Side-chain requirements for a nanobody against a Deinococcus excisionase-family protein

A lone arginine interrupts a run of leucines where a helix of the target gives way to a loop. The target is a putative DNA binding domain protein of the excisionase family from Deinococcus, possibly a single domain of it, and the binder is a 123-residue nanobody. All structures here are predicted, and every judgement of binding is computed from them rather than measured.

Target sequence: MTNHMTPLDTKDLTPMTDRTTLVPQVYTPKEAETLLRLSKNTVNALLNSGQLRAVRYGRKWLIPHAAIAEFLQAETQ

Starting nanobody: QVQLVETGGGLVQAGGSLRLSCAASGSISSLNAVGWFRQAPGKEREFVATIIVLFGVPYYADSVKGRFTISRDNGKNMVYLQMHSLKPEDTAIYYCAAIEINRHSTNRRYKYWGQGTQVTVSS

Modelled complex:
Amino acid sequence: MTNHMTPLDTKDLTPMTDRTTLVPQVYTPKEAETLLRLSKNTVNALLNSGQLRAVRYGRKWLIPHAAIAEFLQAETQ
Amino acid sequence: QVQLVETGGGLVQAGGSLRLSCAASGSISSLNAVGWFRQAPGKEREFVATIIVLFGVPYYADSVKGRFTISRDNGKNMVYLQMHSLKPEDTAIYYCAAIEINRHSTNRRYKYWGQGTQVTVSS
């Protein structure tokens, strides 16, 4: 199955037609560090513990968009 | 310290639309995400939507996907929840809430909360 993400067209990135609501379907751990403002070690801890749901593909983690949503809405003490 | 103030609540007919606003003041640069929770009488508070402040990336509860849109105003400290196709079950107090940046915490805790705004959807 080919992965068909919506392509970013520079014409579509004008200020009046800002595509800020365009969201990736999956994230890498490094993208999750940036998105969640977390250190590399913290993201790795979340992935290894399962608090941040992800799929292992080879030696890499792939973090679904929905997993970020689950993480951001999960209750914690 | 961050203060959050919600506005825009009210009474609306089923199928109608309403826009909630959350004004944030104080140390806004310390926030990772600003979002909305709601609590109906006799129920636990539930997540509605949140937006990652820096990138404008939105996340939604399944119950509101396709009907609600969260956004932030570029250059202003405002977050909006645009609600369409409202149903009586959307009736609740809606709270604006924010996550503080903490690079080393595995806890995703909404630290700042507004006082809430009532949304009532009549049949």
């Amino acid at each position: 199955m080919t992965n068909h993400m919506t392509p970013l067209d520079t014409k579509d990135l004008t200020p009046m037609t800002d595509r800020t609501t365009l969201v990736p379907q999956v994230y890498t751990p490094k993208e999750a560090e940036t998105l969640l403002r977390l250190s590399k070690n913290t993201v790795n801890a979340l992935l290894n513990s399962g608090q941040l749901r992800a799929v292992r593909y080879g030696r890499k983690w792939l973090i679904p968009h929905a997993a970020i949503a689950e993480f951001l809405q999960a209750e914690t003490q | 310290q961050v203060q959050l103030v919600e506005t825009g609540g009210g009474l609306v007919q089923a199928g109608g639309s309403l826009r909630l606003s959350c004004a944030a003041s104080g140390s806004i640069s310390s926030l990772n995400a600003v979002g909305w929770f709601r609590q109906a009488p006799g129920k636990e508070r539930e997540f509605v939507a949140t937006i990652i402040v820096l990138f404008g990336v939105p996340y939604y509860a399944d119950s509101v996907k396709g009907r609600f849109t969260i956004s932030r105003d570029n250059g202003k400290n405002m977050v909006y929840l645009q609600m369409h196709s409202l149903k009586p079950e959307d009736t609740a107090i809606y709270y604006c809430a924010a996550i503080e940046i903490n690079r080393h915490s595995t806890n995703r805790r909404y630290k700042y909360w507004g006082q809430g705004t009532q949304v009532t959807v009549s049949s």

Numbering runs sequentially along each chain, without an antibody scheme. The arginine is the target's R37. Initially, the binder's CDR2 covers target L35 and the helix from H65 to L72, CDR1 meets L36, and CDR3 reaches R37, S39, T42, L46, F71 and L72. Each trial edits the baseline, the best design so far.

Trial 1. The edit is H to K at position 104 in CDR3, where histidine grazes target S39 and T42. The variant probably binds about equally in the model, and the baseline stands. Lysine only brushes T42, suggesting that neither side chain contributes much.

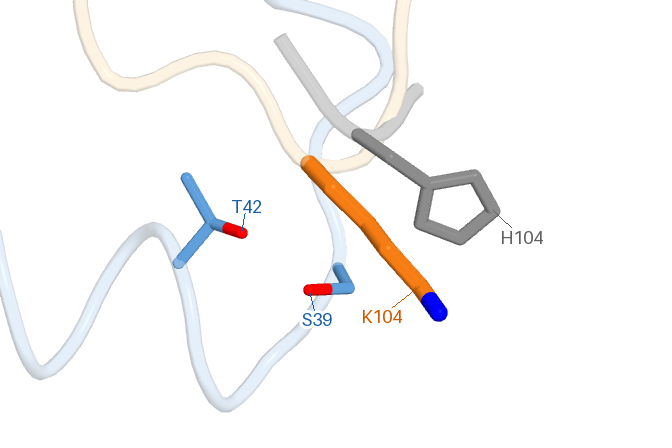
Binder H to K at position 104 beside target S39 and T42, with the old side chain gray, the new one orange and target residues blue. Here and below, any dashes link polar atoms that lie close in one sampled model; the text goes by what most predictions agree on, which may be fewer bonds.

Trial 2. The edit is Y to W at position 59 in CDR2. Tyrosine hydrogen-bonds to target Y27 and lies against H65, I68, A69 and L72. The complex is predicted to hold together less tightly, so tyrosine stays. The pose shifts, and tryptophan reaches L35 and hydrogen-bonds to H65 but gives up Y27 and L72. The larger ring may not fit without displacing the binder.

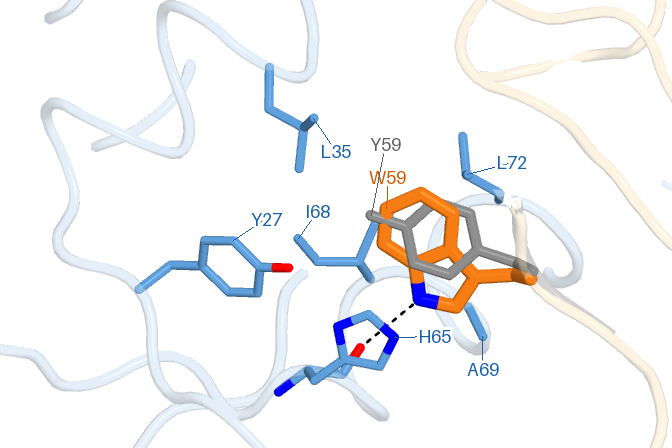
Y to W at position 59 near target Y27, L35, H65, I68, A69 and L72, with the old binder laid onto the new pose.

Trial 3. The edit is R to K at position 103 in CDR3, whose backbone hydrogen-bonds to target S39 and T42. The modelled interface is plausibly as stable as before, and arginine is kept. Lysine preserves both bonds and adds contact with L38, and one long cationic side chain apparently substitutes for another.

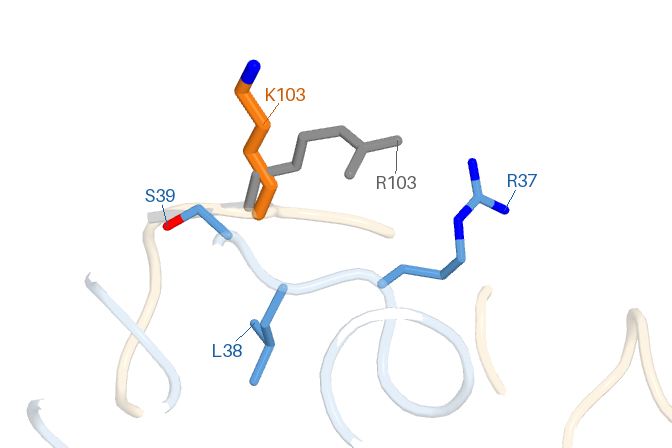
R to K at position 103 beside target R37, L38 and S39.

Trial 4. The edits are N to V at position 32 in CDR1, which touches target L36, and Y to L at position 59, which spans Y27 and the H65 helix. The pair seems to leave predicted complex formation unaffected and is not adopted. Valine extends to R37, while leucine keeps the helix contacts without the Y27 bond. That bond may be dispensable, unless valine compensates.

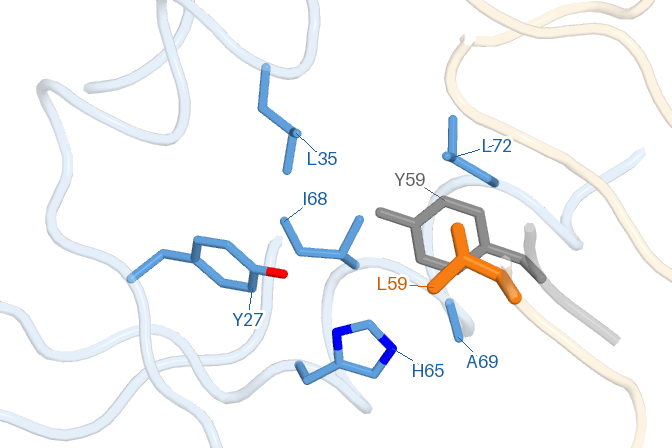
Y to L at position 59 among target Y27, L35, H65, I68, A69 and L72.

Trial 5. The edit is R to V at position 108 in CDR3, where arginine rests against target F71. The binder should, by prediction, bind more avidly, and it becomes the baseline. Valine contacts both F71 and L38, a nonpolar patch that probably suits it better than a long charged side chain. Binder N32 and R103 gain hydrogen bonds, while Y59 loses its bond to target Y27.

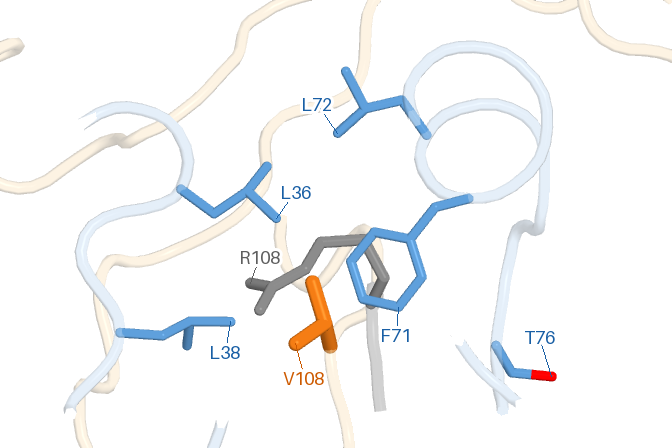
R to V at position 108 near target L36, L38, F71, L72 and T76.

Trial 6. The edits are R to K at position 103, backbone-bonded to target S39 and T42, and H to D at position 104, which skims the same residues. The variant is computed to bind worse, probably, and is set aside. Lysine retains the backbone bonds and aspartate bonds to S39, but binder V108 loses target L38. Since lysine alone was neutral on the earlier baseline, aspartate is the likelier liability.

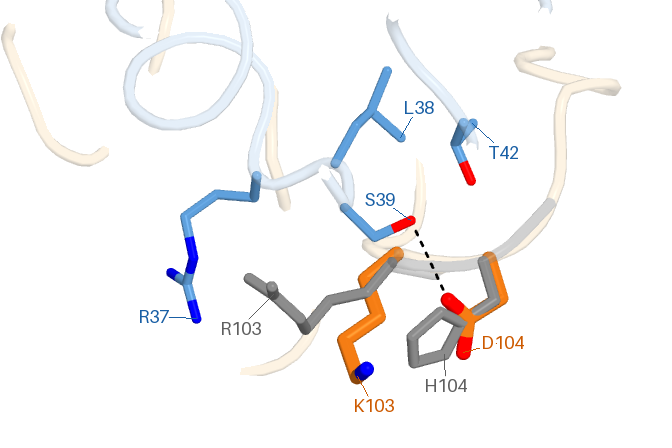
R to K at position 103 and H to D at position 104 beside target R37, L38, S39 and T42.

Trial 7. The edits are N to L at position 32, which touches target L36 and bonds to its backbone, and I to V at position 101 in CDR3, which meets R37. The complex is predicted to be tighter than the baseline, and both edits are carried forward. L32 keeps L36 without the bond, V101 keeps R37, and the backbone of binder L31 gains a bond to R37. Pairing leucine with leucine may help, though neither edit is isolated.

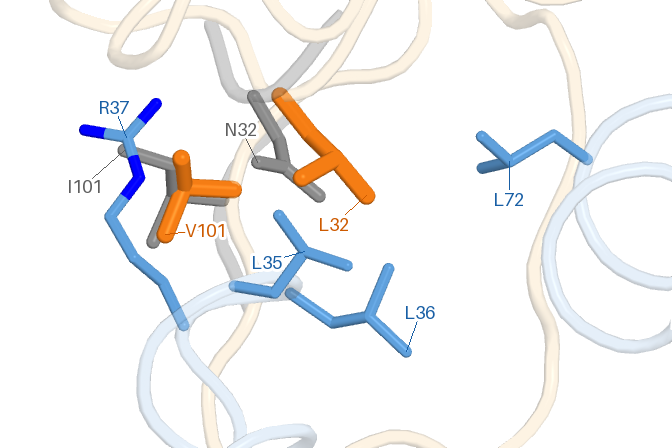
N to L at position 32 and I to V at position 101 near target L35, L36, R37 and L72.

Trial 8. The edits are Y to N at position 59, against the target's H65 helix, and S to N at position 105 in CDR3, loosely touching L38 and T42. The computed interface is plausibly less stable, so neither is kept. N59 bonds to H65 and touches A69 but leaves I68 and L72, while N105 remains marginal. A polar amide may suit this largely nonpolar face poorly.

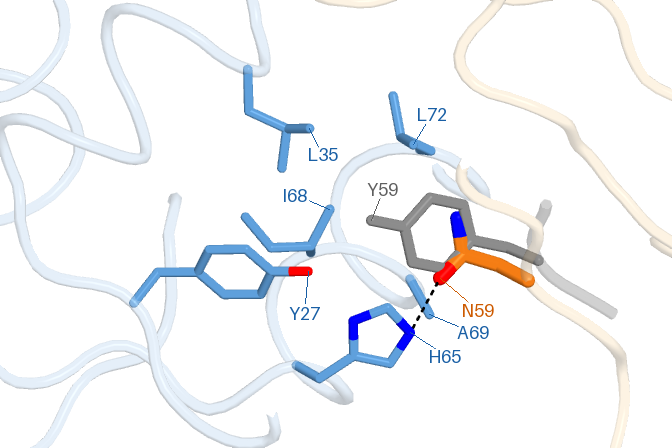
Y to N at position 59 among target Y27, L35, H65, I68, A69 and L72.

Trial 9. The edit is R to L at position 103, where arginine leans on target S39 and bonds through its backbone to S39 and T42. In the model this seems to disfavor complex formation, and arginine stays. Leucine keeps those bonds and touches L38, as lysine did, so the contacts do not explain the loss. Length or positive charge may matter.

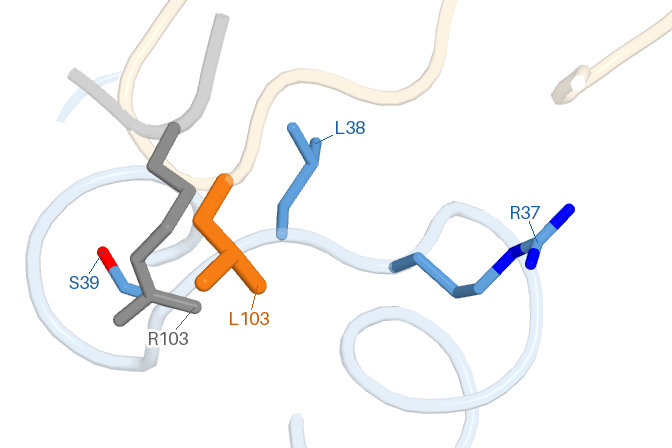
R to L at position 103 beside target R37, L38 and S39.

Trial 10. The edits are S to I at position 105, marginally near target L38 and T42, and Y to I at position 110 in CDR3, which hydrogen-bonds to the backbone of L72. The binder is expected to bind far less avidly and is discarded. No reliable pose emerges. Isoleucine cannot supply the tyrosine's hydroxyl, a possible cause, but the edit at 105 may also contribute.

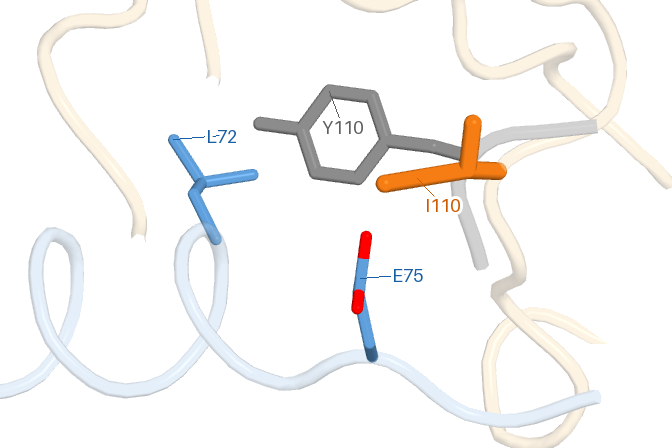
Y to I at position 110 near target L72 and E75, with the variant laid onto the earlier design's pose.

Trial 11. The CDR2 edits are L to Y at position 54, against target R37, and F to L at position 55, against T34 and L35. The variant probably binds about equally in the prediction, leaving the baseline unchanged. Y54 keeps R37 and bonds to the backbone of T34 and L35, while L55 retains only L35 and binder L31 loses its bond to R37. Gains and losses may cancel.

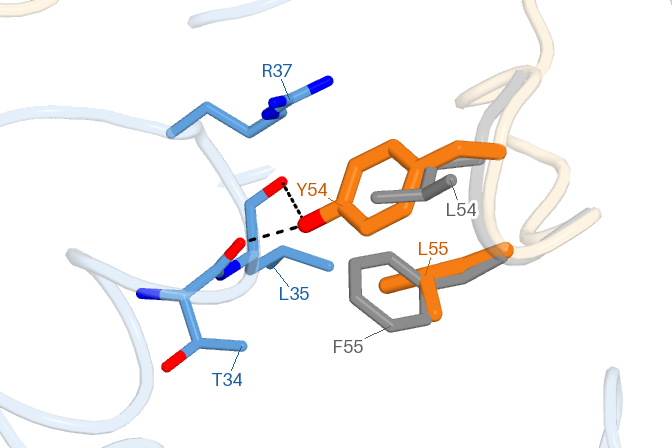
F to L at position 55 and L to Y at position 54 near target T34, L35 and R37, with the old binder laid onto the new pose.

Trial 12. The CDR3 edits are R to T at position 103, bonded to target S39 and T42, and T to H at position 106, which touches L46 and bonds through its backbone to Q51. The complex is predicted to be far less tight, and both edits are dropped. The model cannot place the variant with confidence. Either a short branched residue at 103 or a ring at 106 could unseat the loop.

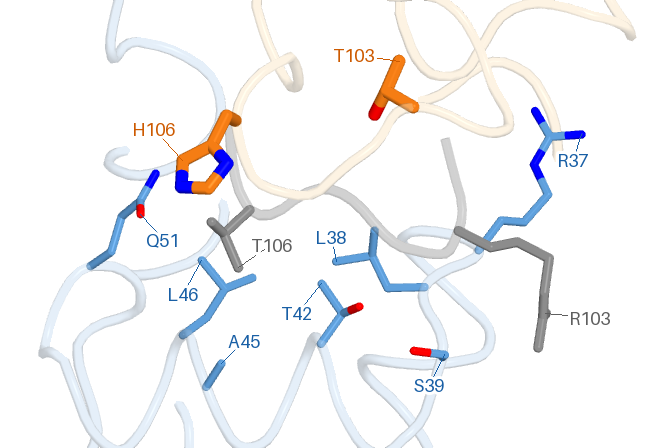
T to H at position 106 and R to T at position 103 near target R37, L38, S39, T42, A45, L46 and Q51, with the variant laid onto the earlier design's pose.

Trial 13. The edits are L to E at position 54, against target R37, and Y to V at position 59, against H65, I68, A69 and L72. The modelled interface is plausibly more stable, and this variant becomes the baseline. E54 merely grazes P15 and V59 touches only A69, yet binder L32, V57 and V108 gain contact with target R37, L35 and L72, respectively. A small nonpolar residue at 59 may let the binder settle differently, although the credit cannot be divided.

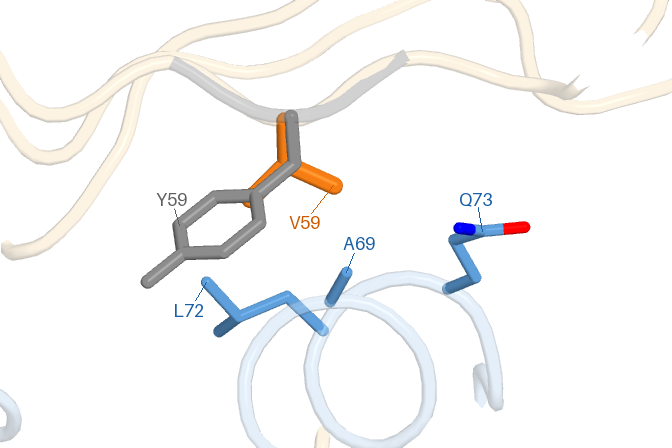
Y to V at position 59 beside target A69, L72 and Q73, with the old binder laid onto the new pose.

Trial 14. The edits are L to I at position 32, against target L36 and R37, and N to Y at position 107 in CDR3, which brushes T76. The pair seems to disfavor predicted complex formation strongly and is not retained. No dependable pose results. Because branched valine was tolerated at 32 in trial 4, the bulky tyrosine may be the greater problem.

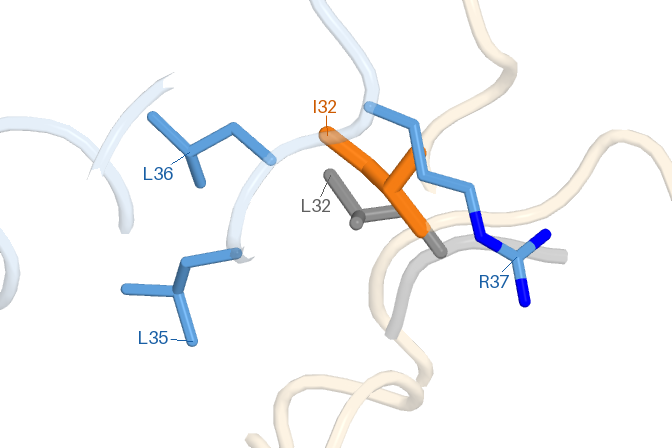
L to I at position 32 beside target L35, L36 and R37.

Trial 15. The edits are T to P at position 106, which meets target L46 and Q51, and N to D at position 107, at the edge of T76. The binder is expected to bind less avidly, so the baseline holds. Proline touches T42 and L46, aspartate finds no lasting partner, and binder V57 and V108 lose target L35 and L72. The Q51 bond also disappears, perhaps because proline has no backbone amide hydrogen.

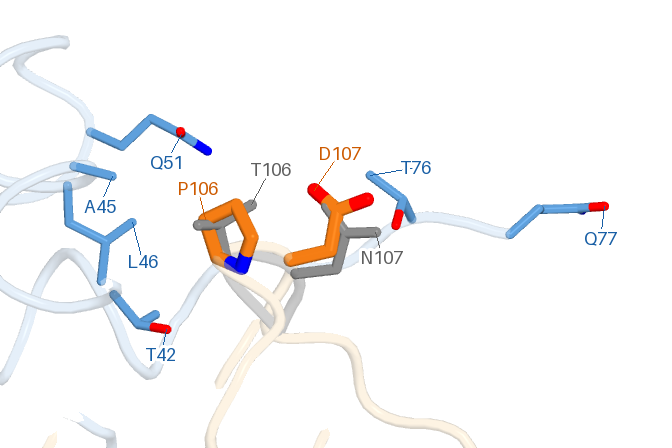
T to P at position 106 and N to D at position 107 near target T42, A45, L46, Q51, T76 and Q77.

Trial 16. The edits are I to Q at position 52 in CDR2, against target L35 and L72, and N to D at position 107, lightly touching T76. The variant is computed to bind far worse, probably, and is set aside. It yields no trustworthy pose. Since D107 still allowed one in trial 15, a polar glutamine between two leucines is the stronger suspect.

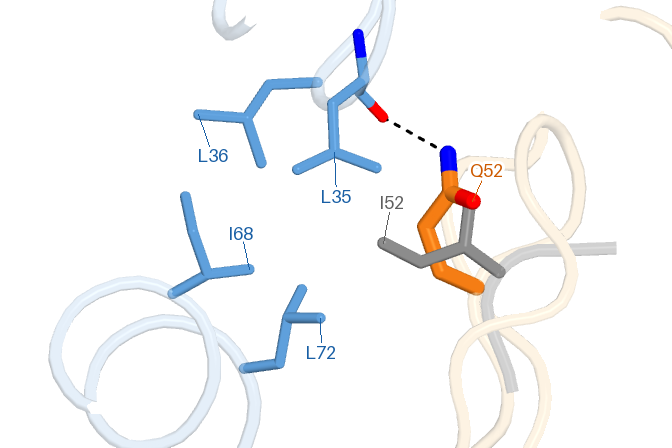
I to Q at position 52 among target L35, L36, I68 and L72.

Trial 17. The edits are L to F at position 31 in CDR1, which skims target R37, and F to M at position 55, which covers L13, P15, T34 and L35. The complex is predicted to be less tight, and neither edit is adopted. F31 stays marginal and M55 keeps only L35. New binder contacts with target E75 apparently fail to offset this and the loss of the L32 and V108 contacts with R37 and L72.

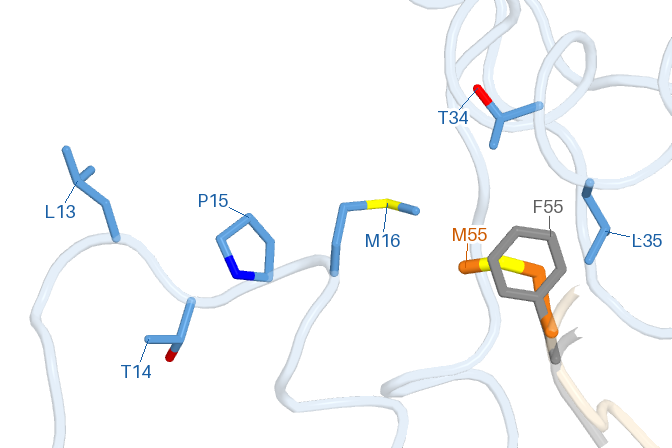
F to M at position 55 near target L13, T14, P15, M16, T34 and L35.

The best design is that of trial 13, carrying L32, E54, V59, V101 and V108. It is predicted to bind far better than the starting nanobody, with moderate confidence in the interface.

Final nanobody: QVQLVETGGGLVQAGGSLRLSCAASGSISSLLAVGWFRQAPGKEREFVATIIVEFGVPVYADSVKGRFTISRDNGKNMVYLQMHSLKPEDTAIYYCAAIEVNRHSTNVRYKYWGQGTQVTVSS

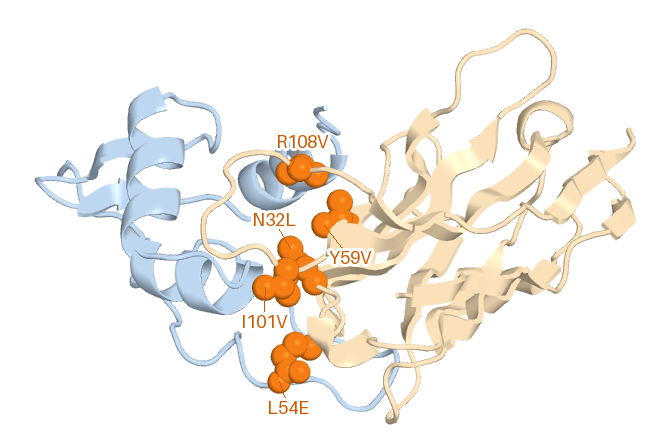
The final complex, with the target pale blue, the binder pale orange and side chains that differ from the start as orange spheres.

The predictions favor nonpolar cover for the target's leucines and neighboring helix: binder L32 against L36 and R37, V101 against R37, I52 between L35 and L72, V59 against A69, and V108 against F71 and L72. Only the valine at 108 has its benefit isolated. F55 usefully spans L13, P15, T34 and L35, although leucine was tolerated there alongside Y54 on an earlier baseline.

Around this core, the predictions favor a long cationic residue at 103 with its backbone bonded to target S39 and T42, T106 reaching L46 and Q51, and Y110 bonded to the backbone of L72. They disfavor tryptophan at 59 and leucine at 103. Paired edits also caution, less certainly, against polar amides at 52 and 59, aspartate at 104, proline or histidine at 106, tyrosine or aspartate at 107, and removing the tyrosine at 110.